User: A tryptophan in a loop marks the site where my nanobody meets its target, a Peptidase C39 domain-containing protein from Chloroflexota.

Target: MKLSVTHFRQQQPYTCLVTCVRMILAYAGQDHTEDELSNAFNTIPMWGTQPEAVISGLETLGYHGLWFENAGLERLFDLLNHGWPVIVFLRAADLPHGHTGIHAIVIIGIEGNDILYLDPTVEKELHLDIPLFLVAWANLGNQGMVAWI

Starting nanobody: QVQLQESGGGLVQTGGSLRLSCKASGRFFSLSDMAWSRQAPGKQREFVASISRSGDITYYSGSVKGRFTVSRDNAKETVYLQMNDLKPEDSAVYYCAANFREDDDPGGFGKIYWGRGTQVTVSS

Predicted starting complex, target first:
């Protein structure tokens, strides 16, 4: 199963989380620019964006968000089945094309033995083997985020 | 633990200058990148300027670039914001922030500490 999420590419090296939220909001029918969301979420150049600031910024914009940790594949599957793209946090080095640092991606589906996701640093849909994804996700405490109207 | 105290705010006329200071207590100042943000009534808090812990790397928002200068004096445990050519739209509460990150904690988001803020009011 796969959700039809429009892909956006991050405009700054530190805006991966902002761009993930932009994709989720666009999926919910709400268009924002990266600059608007960076301001709402108190993004600081090179520091990036704190998950707590995203939750607070969403509430100020009139939306809702949930930041969670210690989740499993079953929760991810349940959220996707209810039509919720899920932001997850990984070390970039744990992805096939990753470098260093903390990175955010948007999970859009599960098909066969693959996690389907959008990465703000590239322009195409990507796939990752479920066991490899679960290891990468666990390295940062199985954290995720969802947002809705 | 980092505790941040801003000072130097006040009332100034358009075209004037102010210098804000932010003093951090404790040994964490040298391990922190520092930033200034501001919030006008009814608006979201917005980034103004930042400076790396070494002092070598600075960033500015487009609205203040060329008018504001961020600097730091690590011996005095203080970061400064020199604000020149002030405009009414610069009126806000200015907040100092510290991004403290120990070199041996690469897996976390770091910890950001905020000051209480200092009011800057620019009269027409």
């Amino acid at each position: 199963m796969k959700l039809s999420v429009t892909h956006f590419r991050q405009q700054q090296p530190y805006t991966c989380l902002v761009t993930c939220v932009r994709m989720i909001l666009a999926y919910a029918g709400q268009d924002h620019t990266e600059d608007e969301l960076s301001n709402a979420f108190n993004t600081i150049p090179m520091w990036g964006t704190q998950p707590e600031a995203v939750i607070s910024g969403l509430e100020t914009l009139g939306y809702h968000g949930l930041w969670f940790e210690n989740a499993g594949l079953e929760r991810l599957f349940d959220l996707l089945n209810h039509g919720w793209p899920v932001i997850v946090f990984l070390r970039a080095a744990d992805l096939p094309h990753g470098h260093t640092g903390i990175h955010a991606i948007v999970i859009i589906g599960i098909e066969g033995n693959d996690i389907l996701y959008l990465d703000p640093t590239v322009e195409k849909e990507l796939h990752l083997d479920i066991p490899l994804f679960l290891v990468a996700w666990a390295n940062l405490g199985n954290q995720g985020m969802v947002a809705w109207i | 633990q980092v505790q941040l105290q801003e000072s130097g705010g006040g009332l100034v006329q358009t075209g004037g200058s102010l210098r804000l200071s932010c003093k951090a207590s404790g040994r964490f100042f040298s391990l922190s990148d520092m930033a200034w943000s501001r919030q006008a009534p009814g608006k979201q808090r917005e980034f103004v300027a930042s400076i790396s812990r070494s002092g070598d790397i600075t960033y500015y928002s487009g609205s203040v670039k060329g008018r504001f200068t961020v600097s730091r004096d690590n011996a005095k445990e203080t970061v400064y914001l020199q604000m020149n050519d002030l405009k009414p739209e610069d009126s806000a509460v200015y907040y100092c922030a510290a991004n403290f990150r120990e070199d041996d904690d690469p897996g976390g988001f770091g910890k950001i500490y905020w000051g209480r803020g200092t009011q800057v009011t620019v009269s027409s």

Numbering runs sequentially along each chain, with no antibody scheme. What surrounds that tryptophan?

Expert: Target W47 lies against binder D33 and A35 in CDR1, and A97, N99 and I112 in CDR3. All structures and binding effects here are computed estimates, untested by experiment.

User: Is it true that D33->E + A97->R, replacing two of those neighbours, would leave binding unaffected?

Expert: No, predicted binding drops sharply, and the candidate has no reliable pose. Both side chains grow, so crowding around target W47 is plausible, though neither change can be blamed alone.

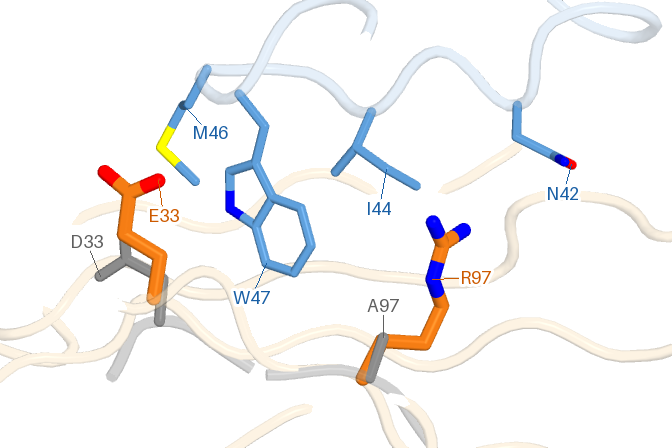
Binder changes A97->R and D33->E, old side chains gray and new ones orange, with target N42, I44, M46 and W47 in blue. Only one of the repeated predictions is pictured each time, with dashes for its possible hydrogen bonds; the discussion ignores those that don't recur across predictions.

User: Binder D33 rests on target W47, while F109 packs against target P51, F89 and I102 and hydrogen-bonds through its backbone to Q50. Does D33->L + F109->N make a weaker binder?

Expert: Yes, far weaker in the prediction, with no dependable placement. A small, polar asparagine probably cannot replace a phenyl ring on that hydrophobic patch.

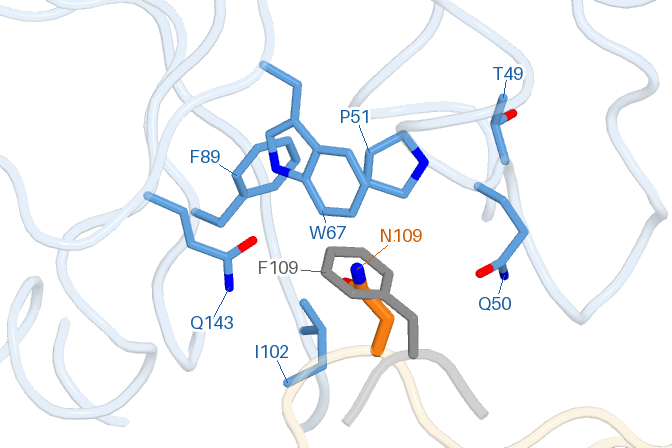
F109->N near target Q50, P51, W67, F89 and I102.

User: Binder A98 only grazes target W47, as G108 does target I102. Assess whether A98->M + G108->K is likely to gain or lose affinity.

Expert: Likely neither; predicted affinity holds, and the starting design remains the parent. Both new residues stay marginal to the interface, which may explain the tolerance, although binder F109 loses its hydrogen bond to target Q50.

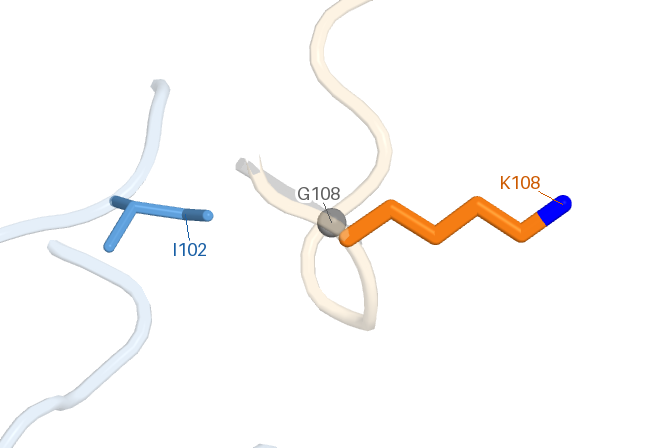
G108->K beside target I102.

User: Binder A35 touches target I44 and W47, and N99 touches W47 too. Characterise the binding outcome of A35->P + N99->G.

Expert: Severely impaired binding is predicted, and no clear pose emerges. Proline may distort the strand beneath the tryptophan, while glycine removes a side chain that supports it.

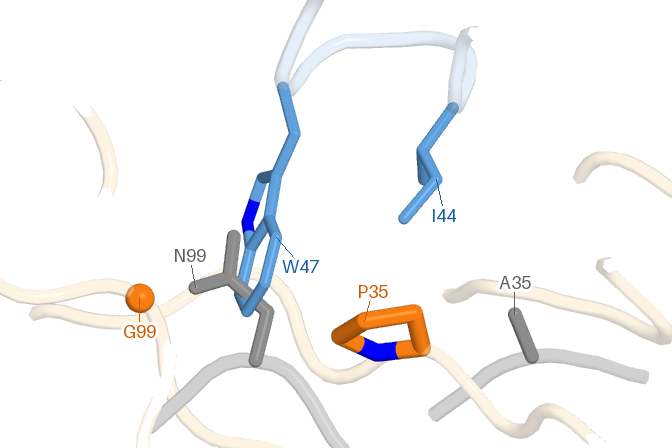
A35->P + N99->G with target I44 and W47.

User: Binder D33 lies against target W47, which M34 only brushes. Does D33->T + M34->L undermine what the parent does well?

Expert: Yes, badly, according to the prediction, which leaves the binding mode uncertain. A branched threonine may fit poorly, or leucine may shift CDR1 from within.

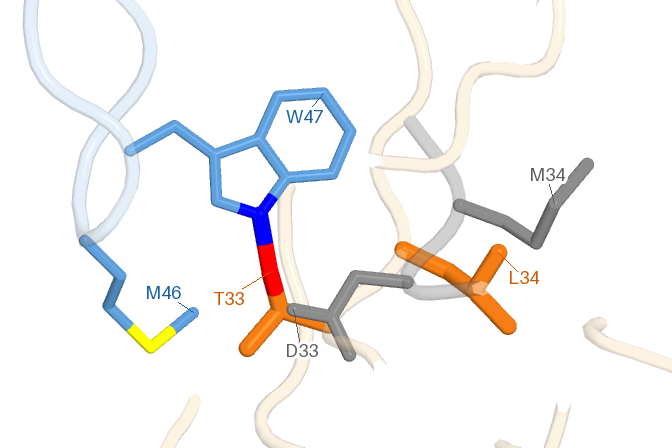
D33->T + M34->L with target M46 and W47.

User: Binder Y59 in CDR2 covers target P45 and M46, and N99 meets target W47. Is it true that Y59->R + N99->R would leave binding unaffected?

Expert: Yes, predicted binding is essentially unaffected, so the parent stays. R59 keeps target M46 but gives up P45, R99 still meets W47, and binder Q44 gains contact with target N39. Arginine's long aliphatic stem may substitute for some of the old packing.

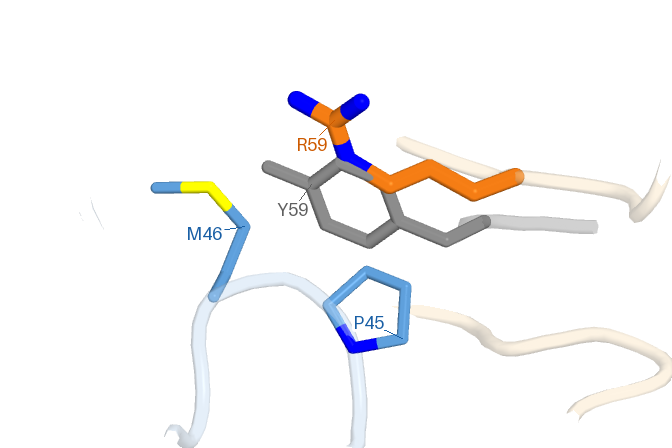
Y59->R beside target P45 and M46.

User: Binder N99 contacts target W47, and G107 in CDR3 skims target R91, I102 and L140. Does N99->H + G107->T make a weaker binder?

Expert: No, a stronger one is predicted, and it becomes the parent. H99 packs against target W47, while T107 rests on target Q143 and hydrogen-bonds to it through the binder backbone. Either a ring beside the indole or the extra anchor for CDR3 could account for the gain.

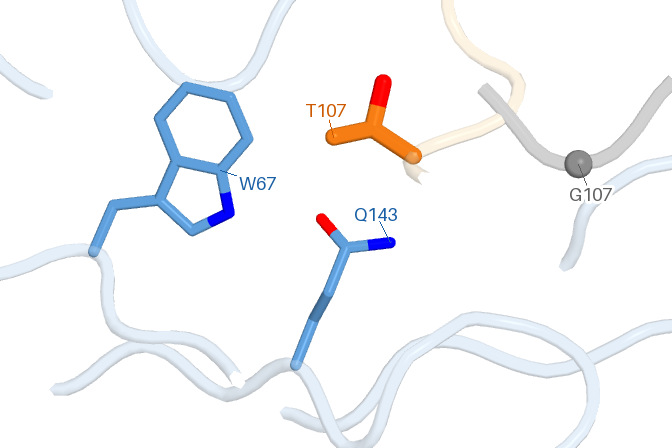
G107->T with target W67 and Q143, the earlier binder laid onto the candidate's pose.

User: Binder A35 and A97 both touch target W47 in this parent. Assess whether A35->I + A97->M is likely to gain or lose affinity.

Expert: It is expected to lose a great deal, and it finds no convincing pose. The two methyl groups probably leave a hollow for the tryptophan that larger side chains would fill, however hydrophobic they are.

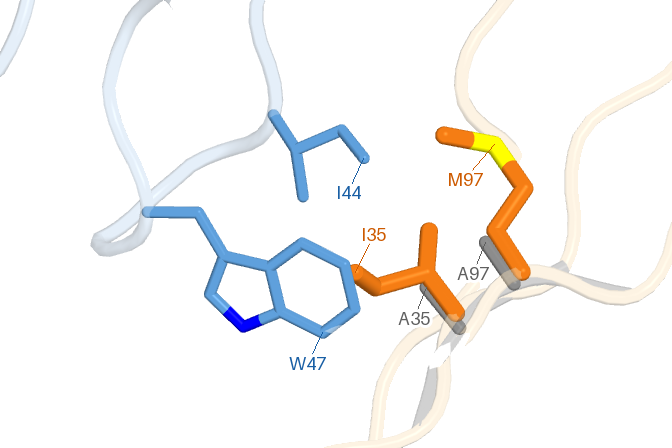
A35->I + A97->M with target I44 and W47, the candidate laid onto the parent's pose.

User: Binder D33 still meets target W47, and F109 still engages target Q50, P51, F89 and I102. Characterise the outcome of D33->R + F109->Y.

Expert: Modelled binding is greatly impaired, with no trustworthy arrangement of the complex. Arginine adds bulk and reverses the charge, while tyrosine may push a hydroxyl into nonpolar surroundings. Either could be responsible.

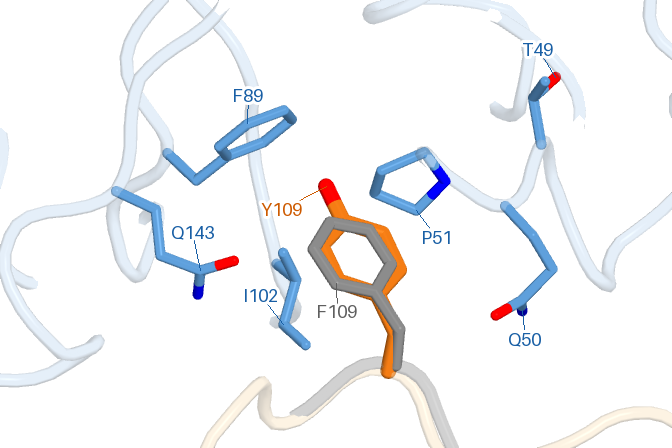
F109->Y near target Q50, P51, F89 and I102.

User: Does D33->V + G110->Q undermine the parent, where D33 leans on target W47 and G110 scarcely reaches target Q50?

Expert: Yes, predicted binding suffers heavily, and the pose is too uncertain to read. Valine removes the carboxylate beside the tryptophan, and glutamine may be too long for this part of CDR3.

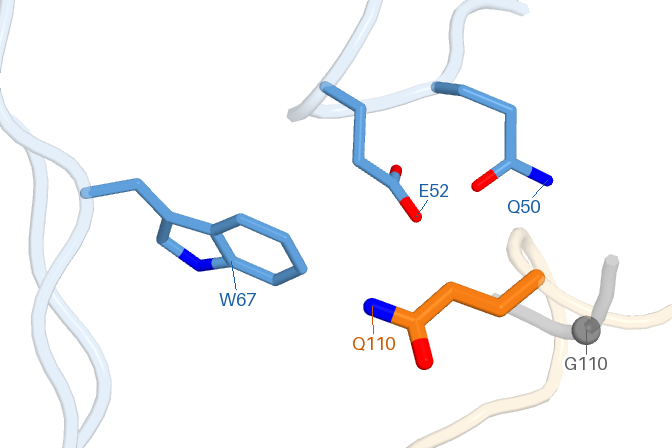
G110->Q with target Q50, E52 and W67.

User: Binder P106 lightly touches target L140, G141 and Q143, and T107 packs and hydrogen-bonds with Q143. Is it true that P106->I + T107->I would leave binding unaffected?

Expert: No, binding is expected to drop. I106 only grazes target L140, and I107 only grazes L140 and Q143, with the hydrogen bond gone. Since that bond comes from the backbone, its loss suggests a shift in the loop.

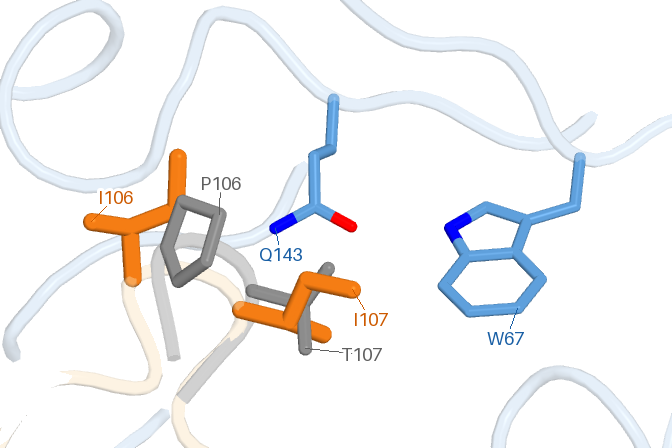
P106->I + T107->I with target W67 and Q143.

User: Does A35->V + T107->W, replacing the binder's contacts with target W47 and Q143 respectively, make a weaker binder?

Expert: Yes, much weaker by prediction, without a settled pose. Even valine may crowd target W47, and a bulky indole at binder position 107 may not fit where threonine does.

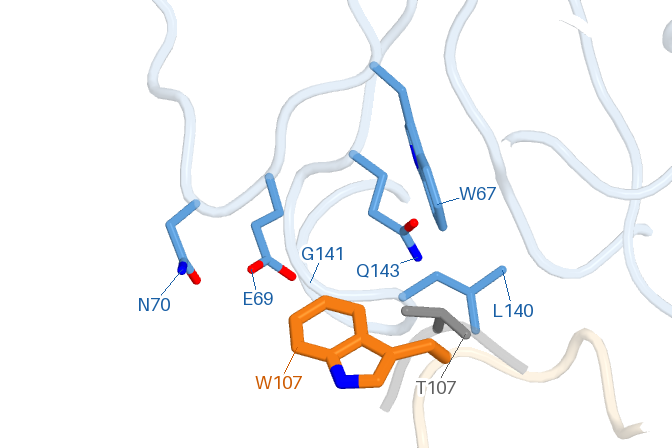
T107->W near target W67, E69, N70, L140 and Q143.

User: Binder I57 in CDR2 has no lasting target contact, and G110 just brushes target Q50. Assess whether I57->T + G110->S is likely to gain or lose affinity.

Expert: A large gain is predicted, making this candidate the parent. T57 still has no lasting contact and S110 still only brushes Q50, so their own contacts do not explain it. Elsewhere, binder A35 gains packing with target I44, binder S37 hydrogen-bonds to target N42, and binder R45 packs against N42, while F109 loses its bond to Q50. The nanobody may be seated a little differently.

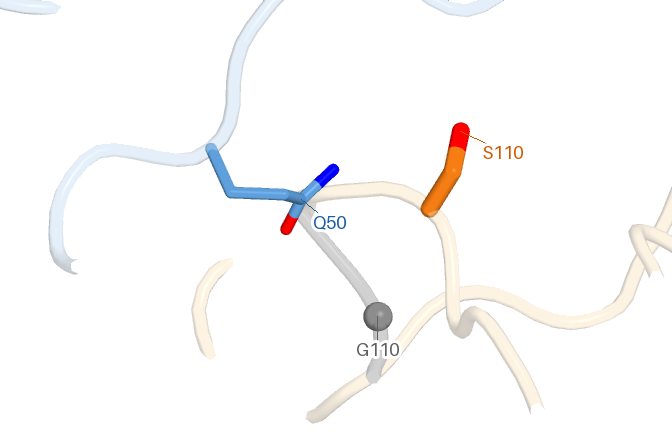
G110->S beside target Q50.

User: Binder P106 now makes no consistent contact, and I112 lies against target W47 and Q50. Characterise the outcome of P106->D + I112->F.

Expert: Improved binding is predicted, and both changes carry forward. F112 keeps those contacts and adds target I44, while the backbone of binder S110 gains a hydrogen bond to Q50. D106 has no regular partner, so broader packing by the aromatic ring is the likelier explanation, though the pair is not separated.

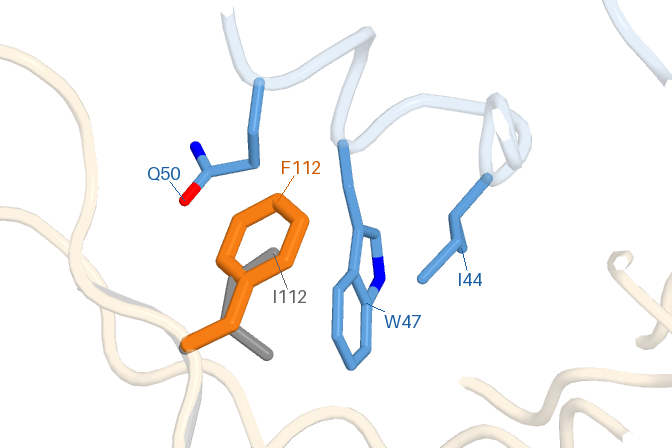
I112->F with target I44, W47 and Q50.

User: Does D33->E + S110->G undermine this parent, with its D33 against target W47 and its S110 backbone bonded to target Q50?

Expert: Yes, computed binding falls steeply. E33 keeps its packing and adds a hydrogen bond to W47, and binder R101 and F109 gain bonds to target M46 and Q50 respectively. However, G110 only skims Q50, and the binder framework loses the bonds from S37 to target N42 and from Q44 to target A53 and S56. New local bonds apparently fail to offset a poorer fit elsewhere.

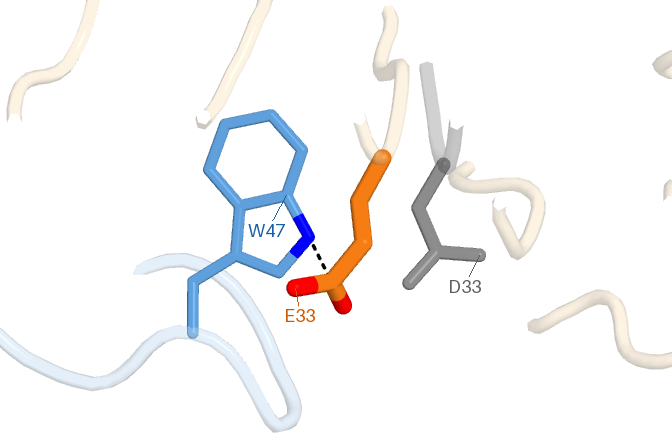
D33->E beside target W47.

User: Binder A35 contacts target I44 and W47, and F109 now contacts target P51, W67, F89 and I102. Is it true that A35->M + F109->T would leave binding unaffected?

Expert: No, predicted binding plunges, and no credible pose remains. Methionine probably intrudes on the tryptophan's space, while threonine would cover little of the hydrophobic patch.

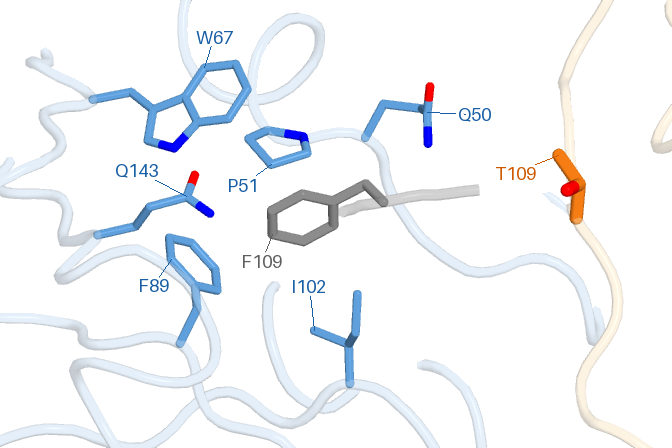
F109->T near target P51, W67, F89 and I102, the candidate laid onto the parent's pose.

User: Which design comes out best overall?

Expert: The one carrying I57->T + N99->H + P106->D + G107->T + G110->S + I112->F. It is predicted to bind far better than the start, with a confidently modelled interface.

Final nanobody: QVQLQESGGGLVQTGGSLRLSCKASGRFFSLSDMAWSRQAPGKQREFVASISRSGDTTYYSGSVKGRFTVSRDNAKETVYLQMNDLKPEDSAVYYCAAHFREDDDDTGFSKFYWGRGTQVTVSS

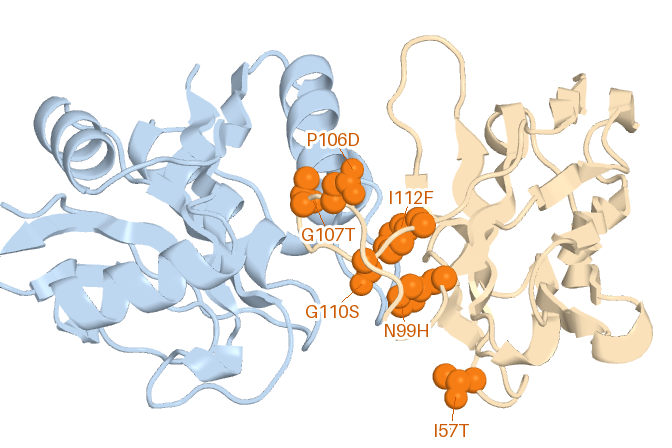
The whole final complex, target pale blue and binder pale orange, with side chains that differ from the start as orange spheres.

User: What does this target want from a binder?

Expert: The predictions favor a cradle for target W47: small alanines at binder positions 35 and 97, aspartate at 33, and the rings of H99 and F112 alongside. They also favor phenylalanine at 109 against target P51, W67, F89 and I102, flanked by small polar residues, T107 and S110, whose backbones bond to target Q143 and Q50.

The binder framework shares the modelled interface. Polar S37 bonds to target N42 and Q44 to target A53 and S56, while aromatic F47 and W114 cover target I44.

The predictions argue against enlarging binder A35 or A97, replacing D33 or F109, or putting a bulky hydrophobic residue at 107. Every candidate pairs two changes, so these preferences are inferences from recurring patterns.